Researcher: The target is a bacterial polyketide cyclase: MKLLIQREFVVDVPLERAWEHLAQVEAWPSWAKHIKRVTVEPPGELSPSTVGVLHLTNGIKARFAMTEFVPNSHWKWISNFLWLTVHYDHRFEPINHDRTKMTFIIEAKDLGFGKFVLGKLYAAIYSKLLDKAISNLVAEINAGQLAGQ

The starting design is a 92-residue minibinder: SSFRDILKEAVEFLANNPNADNIQKFLDFMKFAVDFAKNMLVGDPGEATDDDRAFVSLIERTYNSLLSAFEAWIAAGGGDPKKFRLPVLPYI

Backbone model:
Amino acid sequence: MKLLIQREFVVDVPLERAWEHLAQVEAWPSWAKHIKRVTVEPPGELSPSTVGVLHLTNGIKARFAMTEFVPNSHWKWISNFLWLTVHYDHRFEPINHDRTKMTFIIEAKDLGFGKFVLGKLYAAIYSKLLDKAISNLVAEINAGQLAGQ
Amino acid sequence: SSFRDILKEAVEFLANNPNADNIQKFLDFMKFAVDFAKNMLVGDPGEATDDDRAFVSLIERTYNSLLSAFEAWIAAGGGDPKKFRLPVLPYI
């Protein structure tokens, strides 16, 4: 496993509200503009047995499966891409009672290409996209707190 | 270091170790990368920067150059490693 991308950011809501917002994965298209739709099985709340599909706007279907799930702390799922196995970790830590630090960690194992060149290319491309998506996510979470109070 | 250097390293690795299956798999990755980047970086014209457009152009032109070299290699020599020609890279 090699680290590809790590991003830490702060949202102006309590931990449980940050968790609830991100855990509504079927709502991700509102801030992740590359995502057309998310489907999960079983339907409803995320669980340790959740599997799903991110339907990207370019027609790509990115299948994922939950591997770690600790409510109000973190969840990790995996997806395969060619000969990469990519692990996506979503972590939540309270800064104080009104603010939460969120961390996205993306790691990969290259199963067939060697030299990890594919992982480096993936990281360079995806990090540009992820930075735009994080900016939208922070704005959405913070605006929802103002509207929902 | 730079993304251009990483992309150059990848193409040079393939050219120094020519194998049709490996080059085809890398071309498949590059095609997905181009489609992914077009949709997500420049698919919203109001938010795409000149750097985003240059990035997408670089990976697309590299993909096209490698694809052309690969197709010529297969057609001319059936994948003979001694006959592979390094493509002209857009950042060199």

How does it sit?

Modeller: All structures and binding effects here are computed, not measured. The binder's first helix lies against target Lys120, Leu121 and Ala124. Its second runs from target Phe113 and Trp83 across Phe81 to Ile125 and Leu129. From the third, Asp52 forms a salt bridge with target Lys132.

Researcher: After changing binder Glu9 to Gly, does it bind more or less avidly?

Modeller: Apparently neither; predicted binding is about the same. Glu9, in the first helix, only grazes target Lys120, and glycine makes no lasting contact, so there may be little to lose. The start remains the running best.

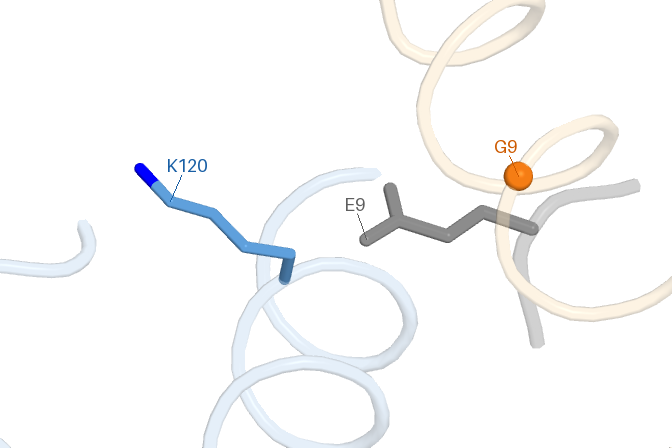
Glu9 to Gly near target Lys120, with the old side chain gray, the new one orange and target residues blue. Throughout, dashed lines are the polar contacts of just the one model drawn; the text counts only contacts that most of the models share.

Researcher: Should I expect Phe29 to Glu to boost binding?

Modeller: Yes, a large boost is predicted, making this the running best. In the second helix, Phe29 contacts target Phe81, Leu82, Leu118 and Leu121; glutamate keeps Leu118 and adds Trp83. Binder Asn22 and Phe26 gain contacts with the target's Phe113–Gly114 loop. Perhaps the bulky ring hinders seating against that loop.

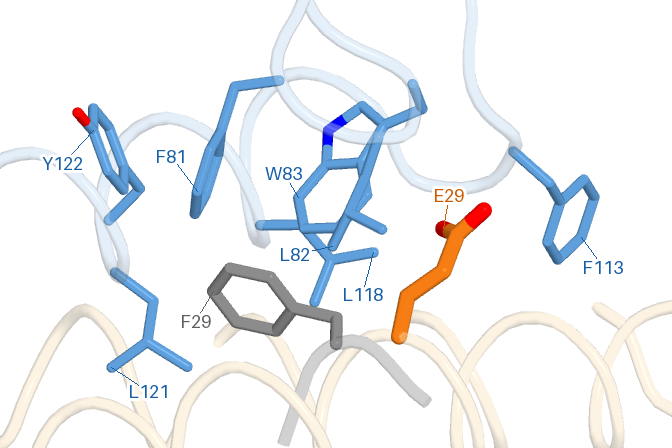
Phe29 to Glu among target Phe81, Leu82, Trp83, Leu118 and Leu121.

Researcher: Tell me whether Glu9 to Tyr with Leu41 to Ile affects binding.

Modeller: It seems to: modelled binding weakens, so neither is kept. Tyrosine trades the salt bridge Glu9 now makes with target Lys120 for contact with Val117. In the second helix, isoleucine keeps target Lys128 but swaps Leu129 for Ile125. Either the lost charge or the altered branching could be responsible.

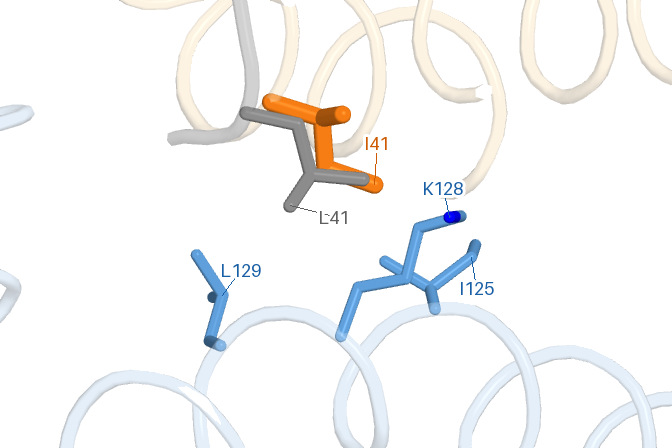
Leu41 to Ile beside target Ile125, Lys128 and Leu129.

Researcher: Does the Asp52 to His variant retain less affinity than the running best?

Modeller: Yes, far less is predicted. Asp52 pairs with target Lys128 and Lys132, whereas histidine merely brushes Tyr122 in a shifted pose. A mostly neutral ring probably cannot replace that charged anchor.

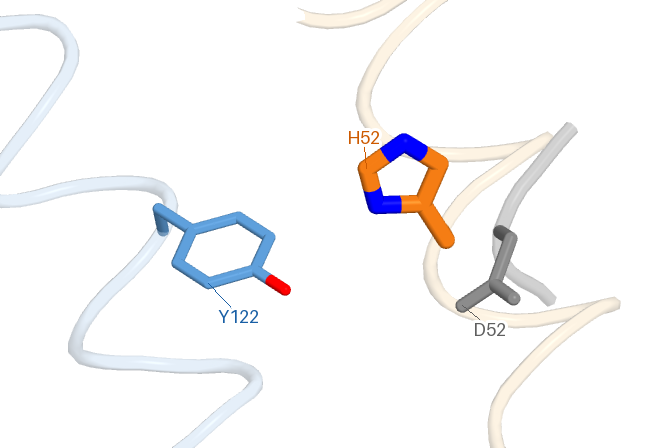
Asp52 to His near target Tyr122, with the old binder laid onto the new pose.

Researcher: After Met30 to Thr and Phe32 to Ile, is binding more or less avid?

Modeller: Much less avid, by prediction. Both second-helix side chains shorten. Met30 rests on target Leu121, which threonine hardly reaches, and position 32 keeps target Leu82 but loses Ile60 and Phe81. Poorer hydrophobic packing is plausible, though this variant cannot apportion the blame.

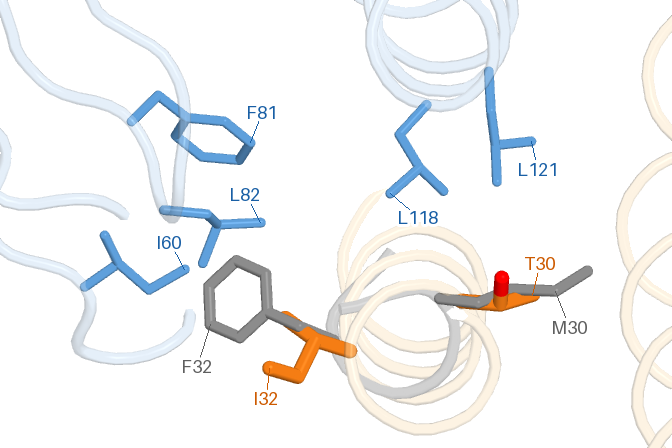
Met30 to Thr and Phe32 to Ile with target Ile60, Phe81, Leu82 and Leu121.

Researcher: Should I expect a boost from Glu29 to Asp?

Modeller: No, expect about the same binding, so Glu29 stays. Both acids touch target Trp83 and Leu118, suggesting that glutamate's extra length is unnecessary.

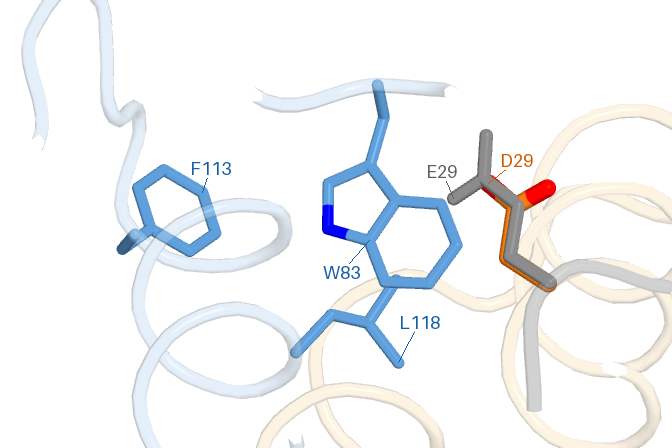
Glu29 to Asp beside target Trp83, Phe113 and Leu118.

Researcher: Tell me whether Phe36 to Val affects binding.

Modeller: Predicted binding weakens sharply. Phe36 reaches from the second helix to target Ile125 and Leu129, while valine only skims Leu129. It is hydrophobic too, but probably too short to cover this patch.

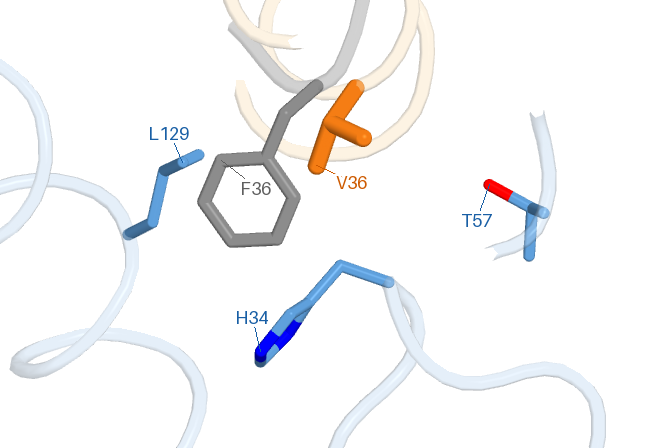
Phe36 to Val near target His34, Thr57 and Leu129, with the old binder laid onto the new pose.

Researcher: Does the variant with Asn39 to Asp and Met40 to Ile retain less affinity?

Modeller: No, its computed affinity is about the same, and neither change is kept. Late in the second helix, position 39 still meets target Asn58, and position 40 still meets His34, Asn58 and Leu129. Similarly sized replacements appear to do the same jobs.

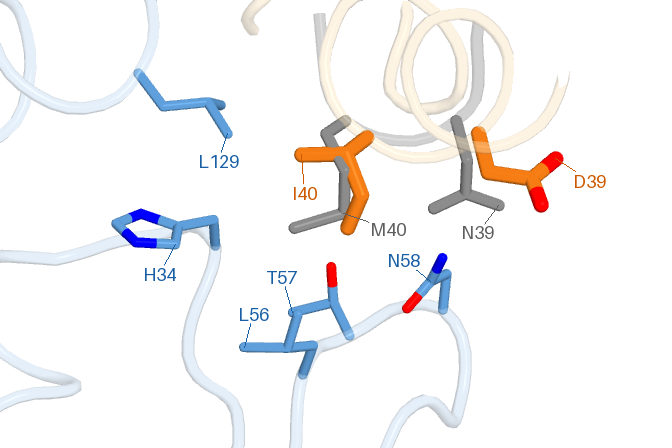
Asn39 to Asp and Met40 to Ile beside target His34, Asn58 and Leu129.

Researcher: After Ala37 to Tyr, does the binder hold on more or less avidly?

Modeller: Far less avidly, in the model. Ala37, in the second helix, sits against target Ile125. Tyrosine touches target Lys128 and hydrogen-bonds to the backbone of Ile125 and Leu129, but the pose shifts. The ring likely needs more room than this spot offers.

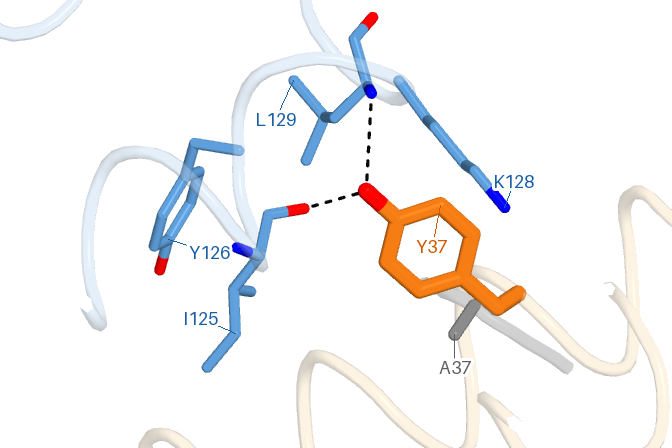
Ala37 to Tyr near target Ile125, Lys128 and Leu129, with the old binder laid onto the new pose.

Researcher: Should I expect Ala33 to Leu to boost binding?

Modeller: Yes, a boost is predicted, and this becomes the running best. Midway along the second helix, alanine reaches only target Leu121; leucine adds Trp83, Leu118 and Tyr122, apparently filling a hydrophobic hollow. Binder Glu29 also gains a salt bridge with target Lys115, although binder Lys25 comes near that same positive charge.

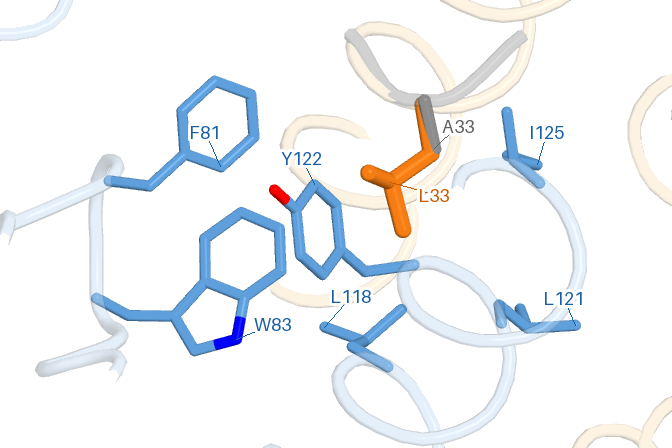
Ala33 to Leu among target Trp83, Leu118, Leu121 and Tyr122.

Researcher: Tell me whether Glu9 to Lys with Phe32 to Val affects binding.

Modeller: It doesn't appear to in the predictions, so the running best stands. Lysine loses the salt bridge to target Lys120 and scarcely meets Val117, while valine keeps target Leu82 but loses Ile60 and Phe81. The contacts don't explain why these losses are tolerated.

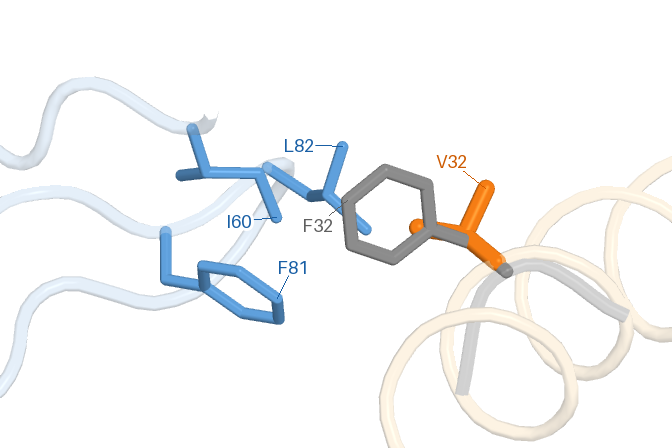
Phe32 to Val beside target Ile60, Phe81 and Leu82.

Researcher: Does the variant with Phe3 to Leu and Asn39 to Asp retain less affinity?

Modeller: No, it is predicted to hold more, and both changes join the running best. In the first helix, Phe3 lies on target Leu121 and Ala124, whereas leucine just grazes Leu121. Asp39 keeps its contact with target Asn58 and adds a hydrogen bond. That may help, but Asp39 brings no gain in the variant with Ile40, and neither change is tested alone.

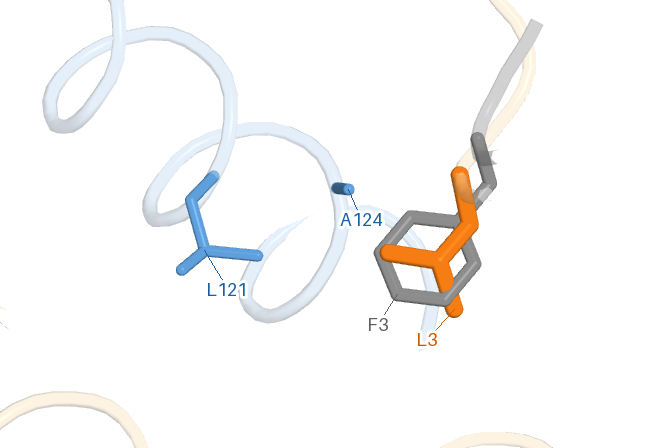
Phe3 to Leu near target Leu121 and Ala124.

Researcher: After Leu33 to Ile, is binding more or less avid?

Modeller: Apparently neither; computed binding holds level, and Leu33 stays. Isoleucine keeps target Leu118 and Leu121, exchanging Trp83 and Tyr122 for Phe81. The hollow seems to accept either shape.

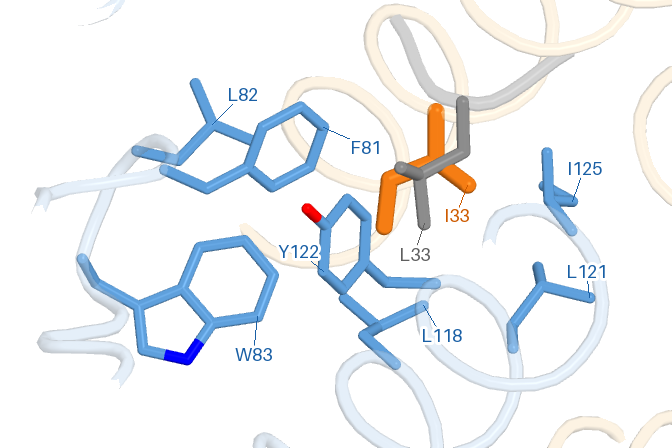
Leu33 to Ile among target Phe81, Trp83, Leu118, Leu121 and Tyr122.

Researcher: Should I expect a boost from Asp52 to Tyr?

Modeller: No, expect a decline. Tyrosine still touches target Lys128 but loses the salt bridges to it and Lys132. Binder Glu47 pairs with target Lys132 instead, seemingly without making up the loss. As with histidine, the missing negative charge is the likely cause.

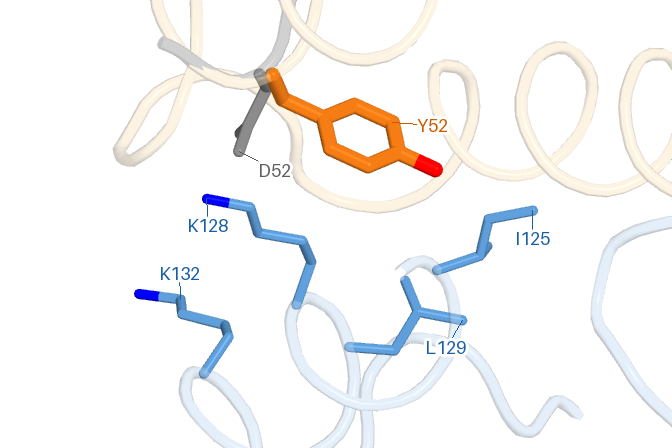
Asp52 to Tyr beside target Lys128 and Lys132.

Researcher: Tell me whether Phe13 to Tyr affects binding.

Modeller: No real effect is predicted, so Phe13 stays. Either ring reaches from the first helix to target Phe113 and Gly114, and the added hydroxyl seems to contribute little.

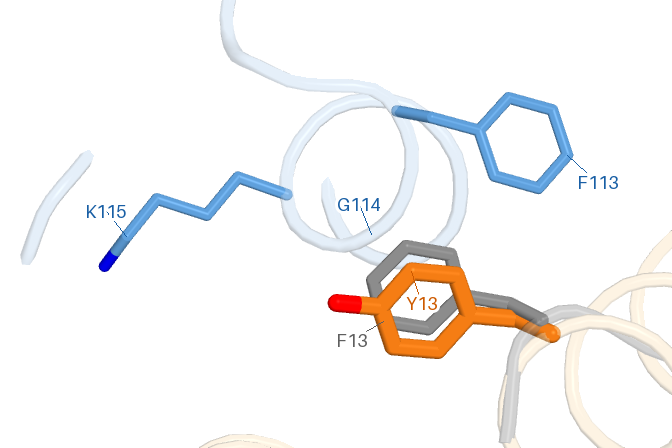
Phe13 to Tyr beside target Phe113, Gly114 and Lys115.

Researcher: Does the variant with Glu29 to Asn and Phe32 to Glu retain less affinity?

Modeller: No, expected affinity is about the same, and neither is carried forward. Position 29 gives up target Leu118 and a hydrogen bond to the Phe113 backbone, but gains hydrogen bonds to Trp83. Position 32 keeps target Leu82 and loses Trp83. A neutral polar residue may suffice at 29, at least in this pairing.

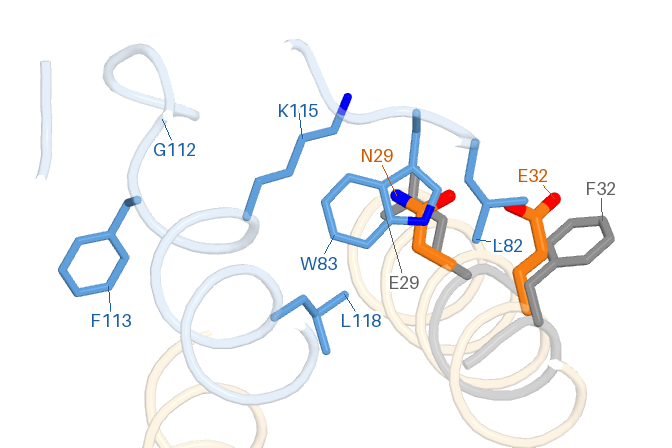
Glu29 to Asn and Phe32 to Glu with target Leu82, Trp83, Phe113 and Leu118.

Researcher: After Asn22 to Tyr and Phe32 to Tyr, is binding more or less avid?

Modeller: Neither, by prediction, and the running best stands. Early in the second helix, position 22 touches target Phe113 either way, while Tyr32 keeps target Leu82 but loses Trp83. The larger side chains find no new partners, which may be why nothing is gained.

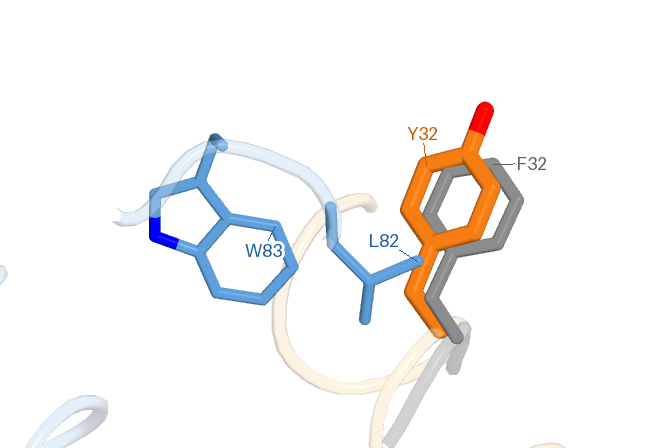
Phe32 to Tyr beside target Leu82 and Trp83.

Researcher: Should I expect Ala37 to Phe with Met40 to Thr to boost binding?

Modeller: No, expect a steep decline. Phe37 extends beyond target Ile125 to Phe81, Tyr122, Tyr126 and Leu129, but binder Phe36 loses target Tyr122 and Ile125. Thr40 keeps target His34 and Leu129 and loses Asn58. Crowding at 37 would match the tyrosine result there, though Thr40 may contribute.

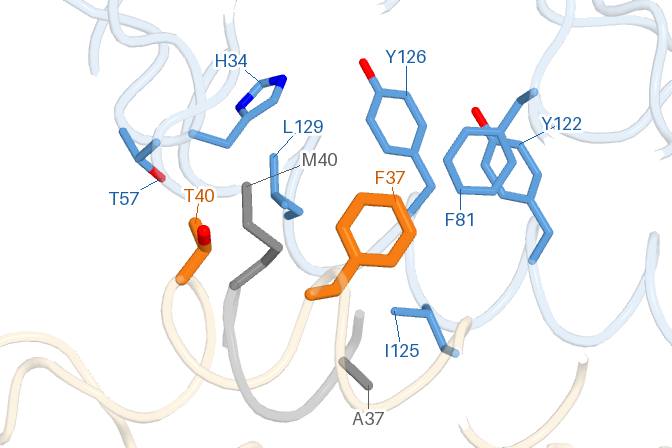
Ala37 to Phe and Met40 to Thr with target His34, Phe81, Tyr122, Ile125 and Leu129.

Researcher: Which design is best overall?

Modeller: The one carrying Phe3 to Leu, Phe29 to Glu, Ala33 to Leu and Asn39 to Asp. Its interface is confidently modelled, and it is predicted to bind far better than the start: SSLRDILKEAVEFLANNPNADNIQKFLDEMKFLVDFAKDMLVGDPGEATDDDRAFVSLIERTYNSLLSAFEAWIAAGGGDPKKFRLPVLPYI

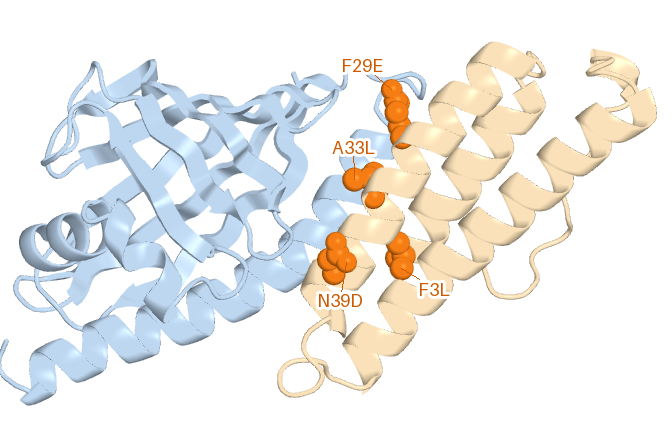
The final complex, with the target pale blue, the binder pale orange and side chains that differ from the start as orange spheres.

Researcher: What does this target want from a binder?

Modeller: The predictions favor a hydrophobic second-helix face against target Leu118, Leu121, Tyr122, Ile125 and Leu129, with each side chain sized to its place: leucine or isoleucine at binder position 33, a large ring at 36 and a small alanine at 37. Met30 and Leu41 seem worth keeping, though they are changed only in pairs.

Around that face, they favor an acid at binder position 52 for target Lys128 and Lys132, and a polar residue at 29 beside target Trp83. Leu3 and Asp39 are favored together, while positions 9, 13, 22 and 32 accept substitutions in at least some variants. They argue against phenylalanine at 29, shrinking 36, removing the charge at 52, and placing a ring at 37, even when that ring makes new contacts.